# Design review: an antibody Fv against a Vibrio site-specific integrase

The target is a site-specific integrase from Vibrio, possibly a single domain of it: MTLLRQQLIDEMAVRRFSPKTHASYLRWVKELSTTYDLSPDLLTDQQISVYLRTLTTERSLSSSTCAQALNAILFFYRAVLNREF

The starting Fv, with its heavy and light chains each numbered sequentially: VH: QVQLQQSGTELMRPGASVKISCKAFGYTLTFSAMNWMKQRPGQGLDWIGYILPLGGVSTNNRKFKGKATLTVDRSSSTAYMELSSLTSEDSAVYYCARIDADINAFAYWGQGTLVTVSA VL: DIVLTQSPTYLAVSLGQRATISCRASESVTRGDSDQLHWYQQKPGQPPKLLIYRASNLASGIPARFSGSGSRTDFTLTINPVETDDVATYYCQQYVDGRSTFGSGTKLEIK

A model of the two together, with the target as the first chain:
């Protein structure tokens, strides 16, 4: 959603994340949302876990890339939604 | 722009299995969930569950655990639902549907597949 | 699961008058700043058609005589004025916690 996207940008800006990290985090959160066609605040912990699992099992992404995805998603839920999982 | 086309009517006997299809047009079915609904004659709608094309992972409503099996063939952009051990309770119209990501609601529906189970 | 209770089950309204359909959720369907309650119209032999999304937003191609209101657990679909094309069954629906449910439906008829 546009509001959540802007909130993510703002939280990263306060922490002075690099432009590369900005682009990466926005992309991972958008891909998570697109997997279910639902705003990320509507997703359950189980849905998020399933998405993360597909990155290794179906897409065969490197461990560093999967770590990037996990970091982006954890940051979004903690910083924007005040949510732990 | 998104179109969902379902397979045709199925006339079945109790105890059999049936597999119905939902082919997506307009965009690839590569990454987004496909949902399924059941509607018995003159009744409301029951959400069955969804299948994620990536990974082939499905989640079903507890009411349909063991009854409905959801699969997908990404190369043909076709989702499938198999109903097993058919009874008269399975006689219904079955719909596939997709959420529009911007609105979070089922904006795209297949035309429905009638399944009739009779002795 | 979140139970959606619609009232009335059957509604007869004269042409040109206002129809009001209620949907009550057993738990709040508000997530963030958004009420995740949607309304659909279904005519015999057809799939449901989206009318209103997120409580009050008119879906593309839907006439302005359809409107939605409410928040949290109490929601209303209003049709004003009712036309002959509006004879149908109406459903509310939610999808907030990974599991979707529909209301039981309201059948609208013309007097």
């Amino acid at each position: 959603m546009t509001l959540l996207r802007q909130q993510l940008i703002d939280e990263m800006a306060v922490r002075r994340f690099s432009p590369k990290t900005h682009a990466s985090y926005l992309r991972w959160v958008k891909e998570l949302s697109t997997t279910y066609d639902l705003s990320p605040d509507l997703l359950t912990d189980q849905q998020i876990s399933v998405y993360l699992r597909t990155l290794t099992t179906e897409r065969s992404l490197s461990s560093s890339t999967c770590a990037q995805a996990l970091n982006a998603i954890l940051f979004f839920y903690r910083a924007v939604l005040n949510r732990e999982f | 722009q998104v179109q969902l086309q379902q397979s045709g009517t199925e006339l079945m006997r109790p105890g059999a299995s049936v597999k119905i299809s939902c082919k997506a047009f307009g965009y690839t079915l590569t990454f987004s969930a496909m949902n399924w609904m059941k509607q018995r004659p003159g009744q409301g709608l029951d959400w069955i569950g969804y299948i994620l094309p990536l990974g082939g992972v499905s989640t079903n409503n507890r009411k349909f655990k063991g009854k409905a099996t959801l699969t997908v063939d990404r190369s043909s952009s076709t989702a499938y639902m198999e109903l097993s051990s058919l009874t008269s309770e399975d006689s219904a119209v079955y719909y596939c549907a997709r959420i529009d990501a911007d609105i979070n609601a089922f904006a795209y529906w297949g035309q429905g597949t009638l399944v009739t189970v009779s002795a | 699961d979140i139970v959606l209770t619609q009232s009335p089950t059957y509604l007869a309204v004269s042409l040109g008058q206002r129809a009001t359909i209620s949907c009550r959720a057993s738990e709040s369907v508000t997530r963030g700043d958004s009420d995740q309650l949607h309304w659909y119209q279904q005519k015999p032999g057809q799939p449901p058609k989206l009318l209103i999304y997120r409580a009050s937003n008119l879906a593309s191609g839907i006439p302005a005589r359809f409107s939605g209101s409410g928040s949290r657990t109490d929601f209303t679909l209003t049709i004003n004025p009712v036309e002959t094309d509006d004879v149908a069954t109406y459903y509310c629906q939610q999808y907030v916690d990974g599991r979707s449910t529909f209301g039981s439906g309201t059948k609208l008829e013309i007097k």

Every structure and binding outcome described here comes from computational prediction, not measurement.

## Step 1: heavy G55Y

Heavy G55Y is predicted to leave the binder holding the target less tightly than the starting design does. The glycine, in CDR-H2, only grazes target E58, whereas tyrosine lies against target Y51, T54, E58 and R59 and hydrogen-bonds to R59. These added contacts do not explain the decline; the loop may need the backbone freedom of glycine. The starting design remains the parent sequence.

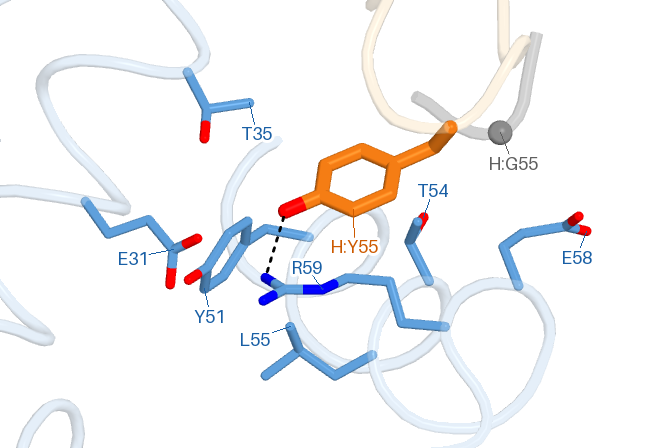
Heavy G55Y, with the old residue in gray, the new one in orange and target residues, including Y51, T54, E58 and R59, in blue. Throughout, dashed lines are the polar contacts of just the one model drawn; the description keeps to bonds found in a majority of the models.

## Step 2: heavy G55R

For the heavy G55R variant, the predicted affinity declines. Arginine turns the glancing contact with target E58 into packing and a salt bridge, but heavy V57 loses its contact with target V50. The new charge pair may not repay the cost of disturbing the loop and its hydrophobic packing. The edit is dropped.

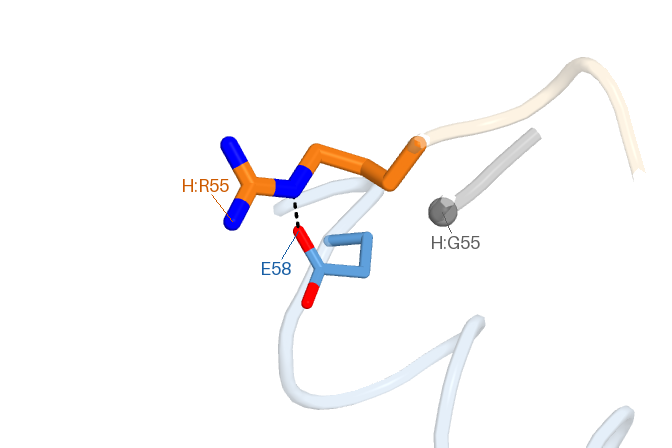
Heavy G55R beside target E58.

## Step 3: heavy F31L

With heavy F31L, the modelled complex seems far more loosely bound. The CDR-H1 phenylalanine only brushes target T34 and T35, yet the leucine variant cannot be placed reliably on the target. So little contact does not account for so large a loss, and the ring may instead support the loop's shape. Phenylalanine stays.

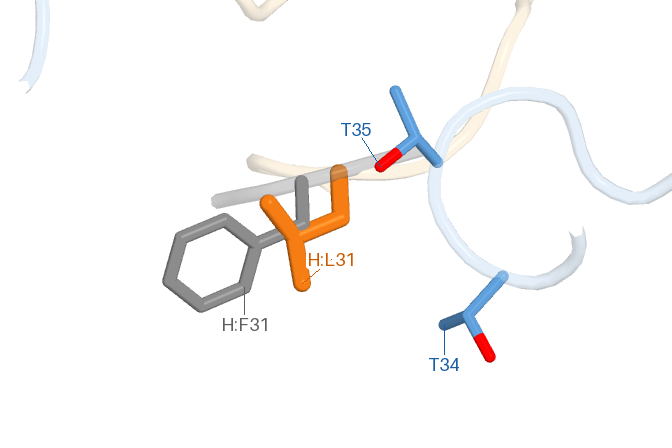
Heavy F31L near target T34 and T35.

## Step 4: heavy L52F/L54I

Next to the parent sequence, the heavy L52F/L54I variant is predicted to bind much worse. In the parent's CDR-H2, heavy L52 rests on target T35 and Y36, and heavy L54 on target E58 and R59. The variant has no dependable binding pose. Both replacements are hydrophobic, which suggests a problem of shape, though neither can be blamed alone. Both are discarded.

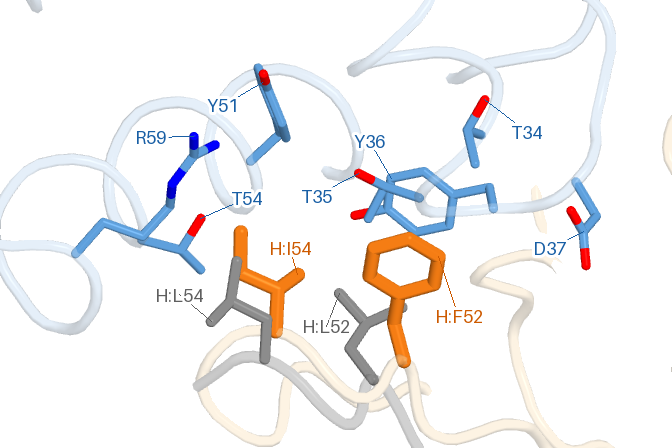
Heavy L52F/L54I laid onto the parent's pose, with target T35, Y36, T54 and R59 among the residues drawn.

## Step 5: heavy R98F/N104H

Heavy R98F/N104H is expected to weaken the binder's hold. In the parent's CDR-H3, heavy R98 forms a salt bridge with target D37, and heavy N104 sits against target L42. Neither replacement keeps a consistent target contact, and the binder adopts a different pose. Losing the charge pair is a plausible cause, but its effect is not isolated. The parent sequence stands.

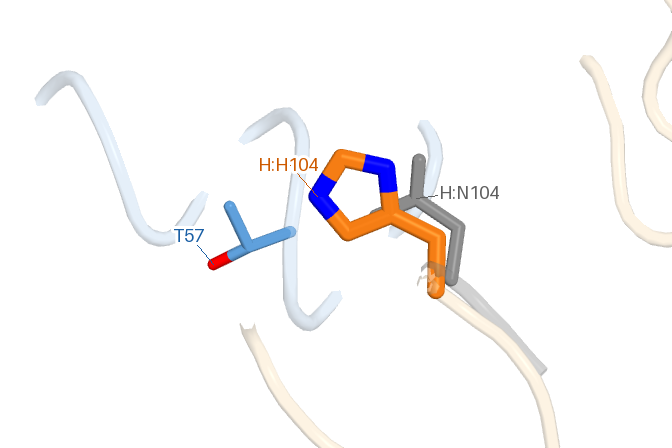
Heavy N104H near target T57, with the parent binder laid onto the new pose.

## Step 6: heavy G55Q

For heavy G55Q, the computed affinity falls sharply. Where glycine skims target E58, glutamine leaves the binder without a credible pose, and it is not kept. Aromatic, charged and neutral polar replacements have all lost ground here, consistent with a turn that needs glycine's flexibility or small size.

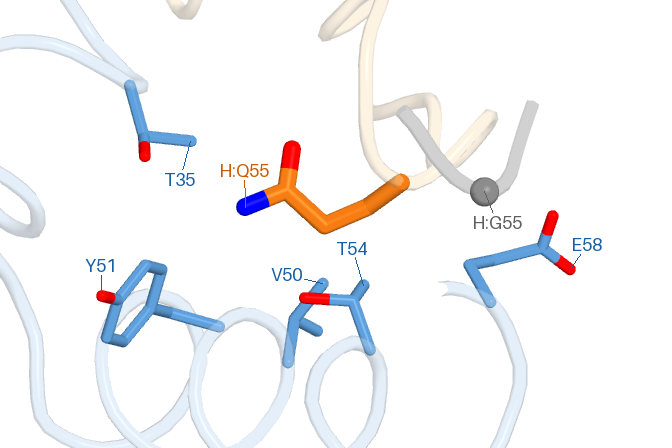
Heavy G55Q laid onto the parent's pose, among target T35, V50, Y51, T54 and E58.

## Step 7: heavy L52P/I99Q

With heavy L52P/I99Q, the predicted complex looks much looser. In the parent, heavy L52 meets target T35 and Y36, while heavy I99 in CDR-H3 meets target D37 and L38. The variant's placement is uncertain. Proline could distort CDR-H2 and glutamine could suit target L38 poorly, but the effects cannot be separated. Neither edit is retained.

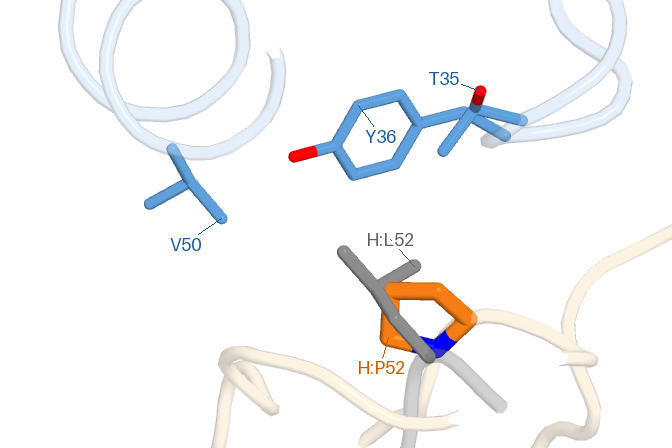
Heavy L52P superimposed on the parent's pose, with target T35, Y36 and V50.

## Step 8: light G32R

Compared with the parent sequence, the light G32R variant is predicted to bind better. The CDR-L1 glycine has no lasting target contact, while arginine hydrogen-bonds to target Q7 and lies against target D41 and L81. Elsewhere, heavy L54 gains contact with target Y51, and heavy N104 with target L38. Arginine's long aliphatic stem and polar tip appear to suit this mixed patch, extending the interface. Light G32R enters the parent sequence.

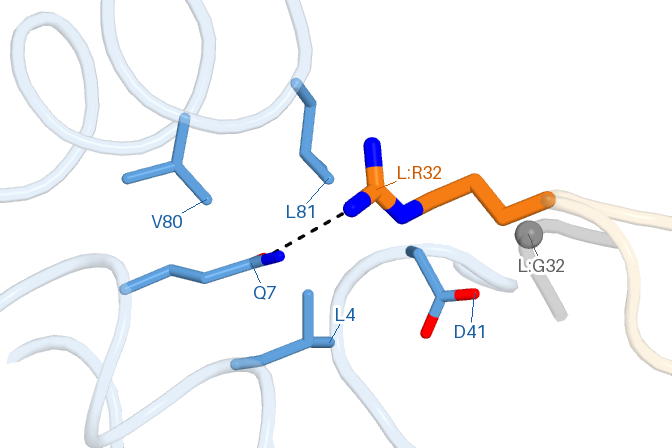
Light G32R with target L4, Q7, D41, V80 and L81.

## Step 9: heavy Y50N/L54H

Heavy Y50N/L54H is predicted to leave the binder far less tightly attached. In the parent's CDR-H2, heavy Y50 leans on target Y36 and hydrogen-bonds to target Q47, while heavy L54 touches target Y51, T54 and R59. No reliable pose emerges for the variant. Asparagine is probably too short to stand in for tyrosine, although the more polar histidine may also contribute. The pair is set aside.

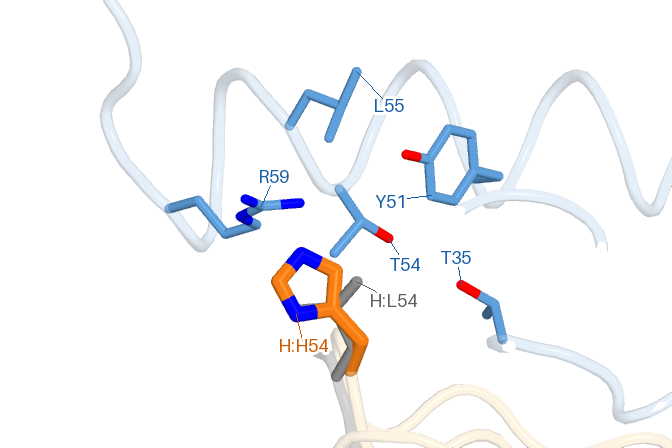
Heavy L54H laid onto the parent's pose, near target Y51, T54 and R59.

## Step 10: heavy L54D

For the heavy L54D variant, the modelled affinity drops steeply. Leucine lies against target Y51, T54 and R59, whereas the aspartate variant has no trustworthy placement. Although target R59 offers an opposite charge, the site seems to prefer nonpolar packing, and nearby target E58 could repel a carboxylate. Leucine stays.

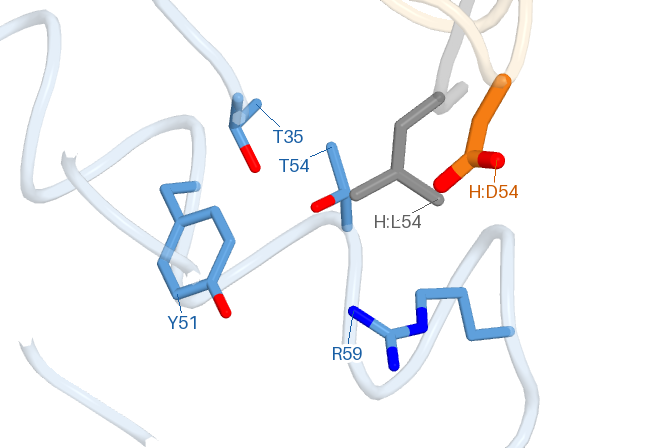
Heavy L54D with target T35, Y51, T54 and R59.

## Step 11: heavy F31Y/R98G

With heavy F31Y/R98G, the computed complex seems much more weakly held. Heavy F31 has only marginal contact with target T34, but heavy R98 pairs with target D37, which glycine cannot do. The variant yields no convincing pose. Either the lost salt bridge or the added hydroxyl at an already sensitive position could be responsible. Both edits are dropped.

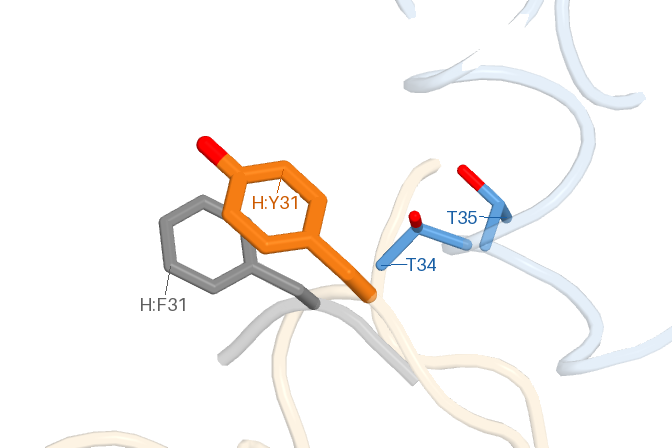
Heavy F31Y superimposed on the parent's pose, beside target T34 and T35.

## Step 12: heavy F31T/I99R

Next to the parent sequence, heavy F31T/I99R is expected to bind far worse. The edits remove the ring that grazes target T34 and put a charge where isoleucine meets target D37 and L38. Arginine could in principle pair with that aspartate, but no dependable pose supports this, and either edit may cause the loss. The parent sequence is unchanged.

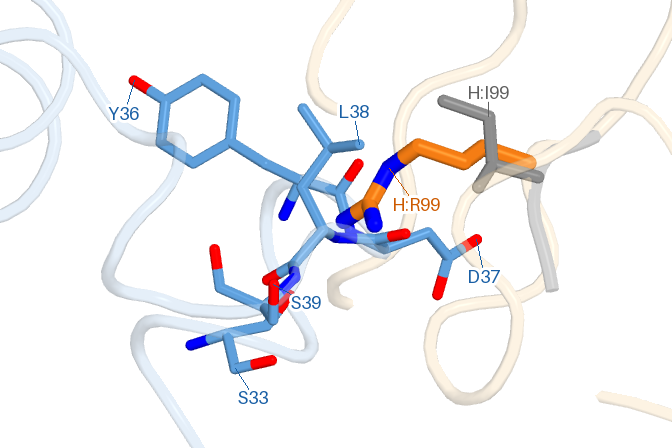
Heavy I99R laid onto the parent's pose, with target S33, Y36, D37, L38 and S39.

## Step 13: heavy N104D

Heavy N104D is predicted to leave binding about as tight as before. In the current parent, asparagine sits against target L38 and L42 and hydrogen-bonds to both the backbone and the side chain of target S39. Aspartate keeps the packing and the backbone bond but loses the side-chain bond. Its similar shape probably explains the tolerance. With no clear gain, asparagine is retained.

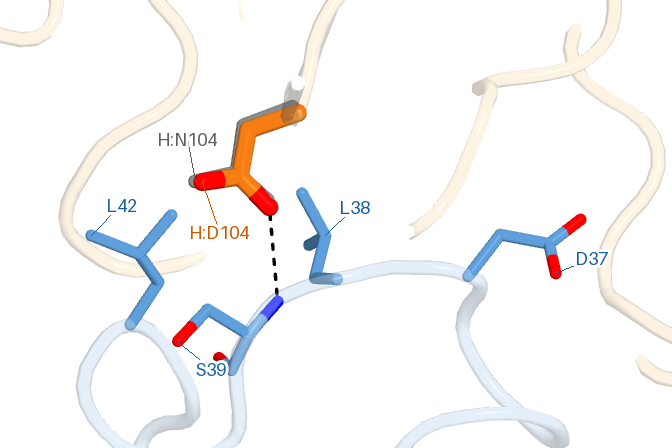
Heavy N104D with target D37, L38, S39 and L42.

## Step 14: light Y95H

For the light Y95H variant, the predicted affinity declines. The CDR-L3 tyrosine only skirts target L42. Histidine settles against target L38, but heavy N104 loses its hydrogen bond to the target S39 side chain. Heavy N104D gives up that same bond at no evident cost, so the contacts do not fully explain this result. Tyrosine stays.

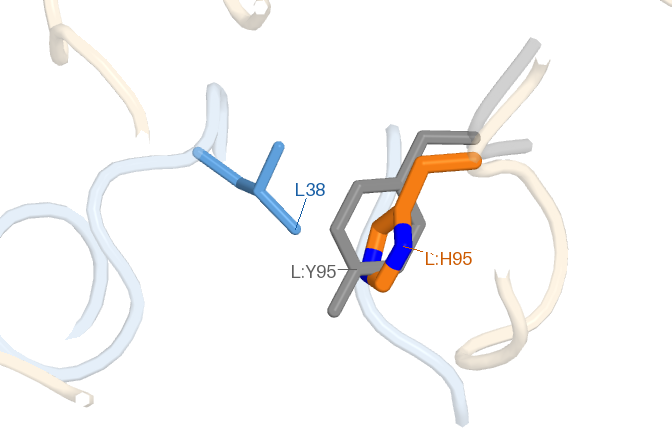
Light Y95H beside target L38.

## Step 15: heavy A33V

With heavy A33V, the modelled complex seems more tightly bound. At this CDR-H1 position, both alanine and valine make a backbone-to-backbone hydrogen bond with target T35 and rest against target Y36. Meanwhile, heavy L54 trades contact with target Y51 for target E58. Valine plausibly fills the space beside the target Y36 ring more completely while preserving the backbone pairing. It joins light G32R in the parent sequence.

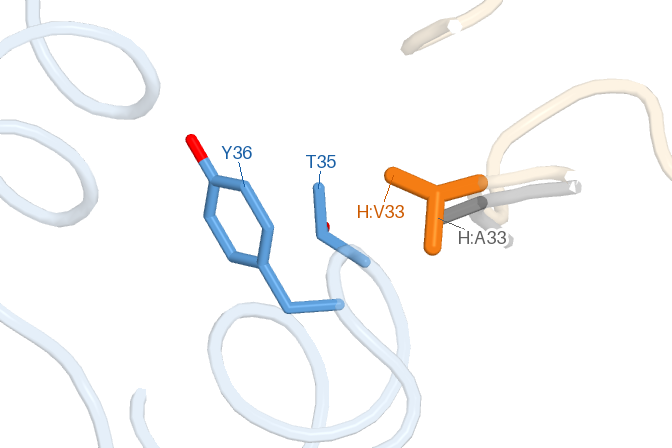
Heavy A33V with target T35 and Y36.

## Step 16: heavy S32R/I99L

Against the parent sequence, the heavy S32R/I99L variant is predicted to bind better. In CDR-H1, serine's hydrogen bond to the target T34 backbone gives way to an arginine that lies along T34 and forms a salt bridge with target D37. Leucine keeps isoleucine's contacts with target D37 and L38, and light Y95 gains contact with target L38. The new charge pair is an appealing explanation, but neither edit is tested alone. Both are carried forward.

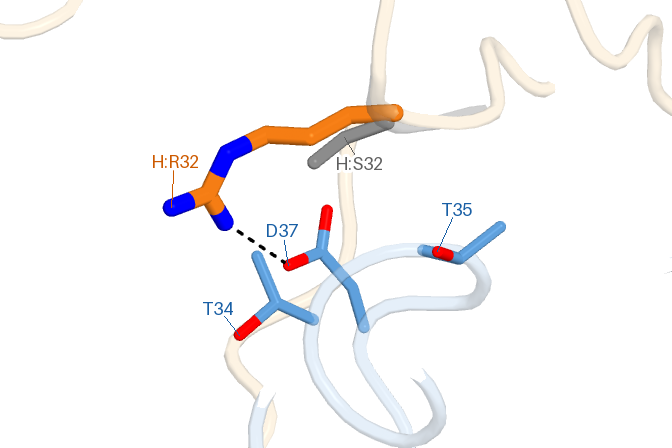
Heavy S32R with target T34, T35 and D37.

## Step 17: heavy Y50Q/R98L

Heavy Y50Q/R98L is expected to loosen the binder's hold greatly. It removes the tyrosine that engages target Y36 and Q47, along with the CDR-H3 salt bridge to target D37, and the variant cannot be positioned with confidence. Heavy R32 is apparently not enough to offset the combined change, though each edit's share is unknown. Neither is kept.

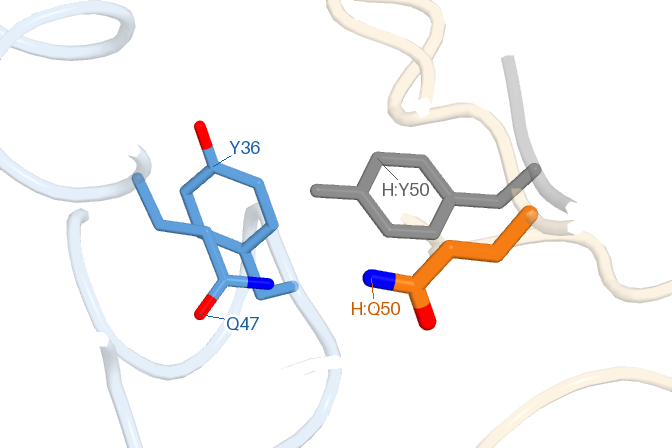
Heavy Y50Q laid onto the parent's pose, beside target Y36 and Q47.

## Step 18: heavy L54V

For the heavy L54V variant, the computed affinity holds roughly steady. Leucine contacts target E58 and R59, while valine contacts target T54 and E58. Heavy F31 now reaches target R59, and heavy A101 gains a backbone-to-backbone hydrogen bond with target D37. A smaller nonpolar residue seems acceptable here, perhaps because other positions compensate. The parent sequence keeps leucine.

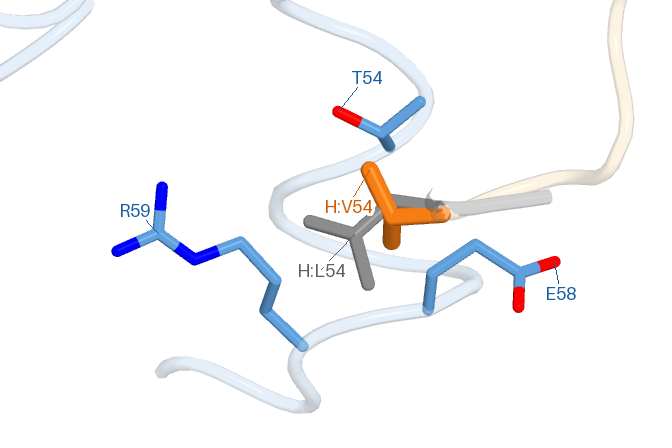
Heavy L54V with target T54, E58 and R59.

## The resulting design: heavy S32R/A33V/I99L and light G32R

The best design overall is: VH: QVQLQQSGTELMRPGASVKISCKAFGYTLTFRVMNWMKQRPGQGLDWIGYILPLGGVSTNNRKFKGKATLTVDRSSSTAYMELSSLTSEDSAVYYCARLDADINAFAYWGQGTLVTVSA VL: DIVLTQSPTYLAVSLGQRATISCRASESVTRRDSDQLHWYQQKPGQPPKLLIYRASNLASGIPARFSGSGSRTDFTLTINPVETDDVATYYCQQYVDGRSTFGSGTKLEIK

It is predicted to bind far better than the starting Fv, and its interface is modelled with confidence.

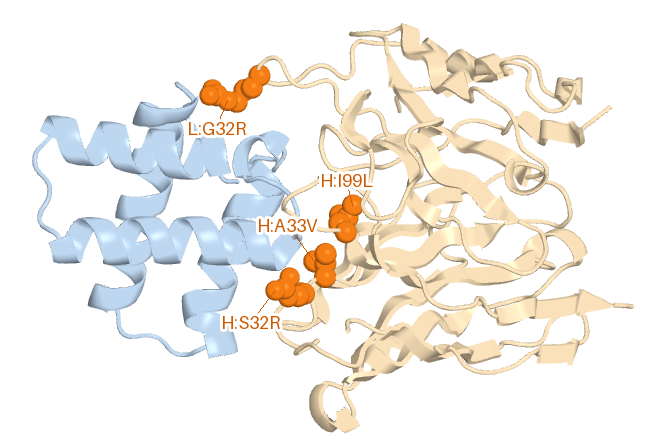
The whole final complex, with the target in pale blue, the binder in pale orange and the side chains that differ from the start as orange spheres.

## What this target wants from a binder

The predictions favor an interface centered on the target stretch from T34 to L42. Target D37 takes positive partners at heavy R32 and R98. Heavy V33 pairs with the target T35 backbone and sets a compact hydrophobic side chain against target Y36, which also meets the aromatic heavy Y50. Nonpolar heavy L99 and A101 cover target L38 alongside light Y95, and heavy position 104 accepts asparagine or aspartate to bond with the target S39 backbone. The preferences at heavy 32, 50, 52, 98 and 99 are less certain, since these positions change only in paired edits.

Around this center, the predictions favor arginine at light 32, reaching target L4, Q7, D41 and L81, while light R31 and Q36 rest on target L42. In CDR-H2 they favor aliphatic side chains: leucine at heavy 52, leucine or valine at heavy 54, and the unedited heavy V57 against target V50.

They argue against a bulky side chain at heavy G55, aspartate at heavy 54, histidine at light 95, and combinations that remove heavy Y50 or R98. They also favor keeping heavy F31. Like heavy G55, it makes little contact with the target, yet every variant that replaces it has weaker predicted binding.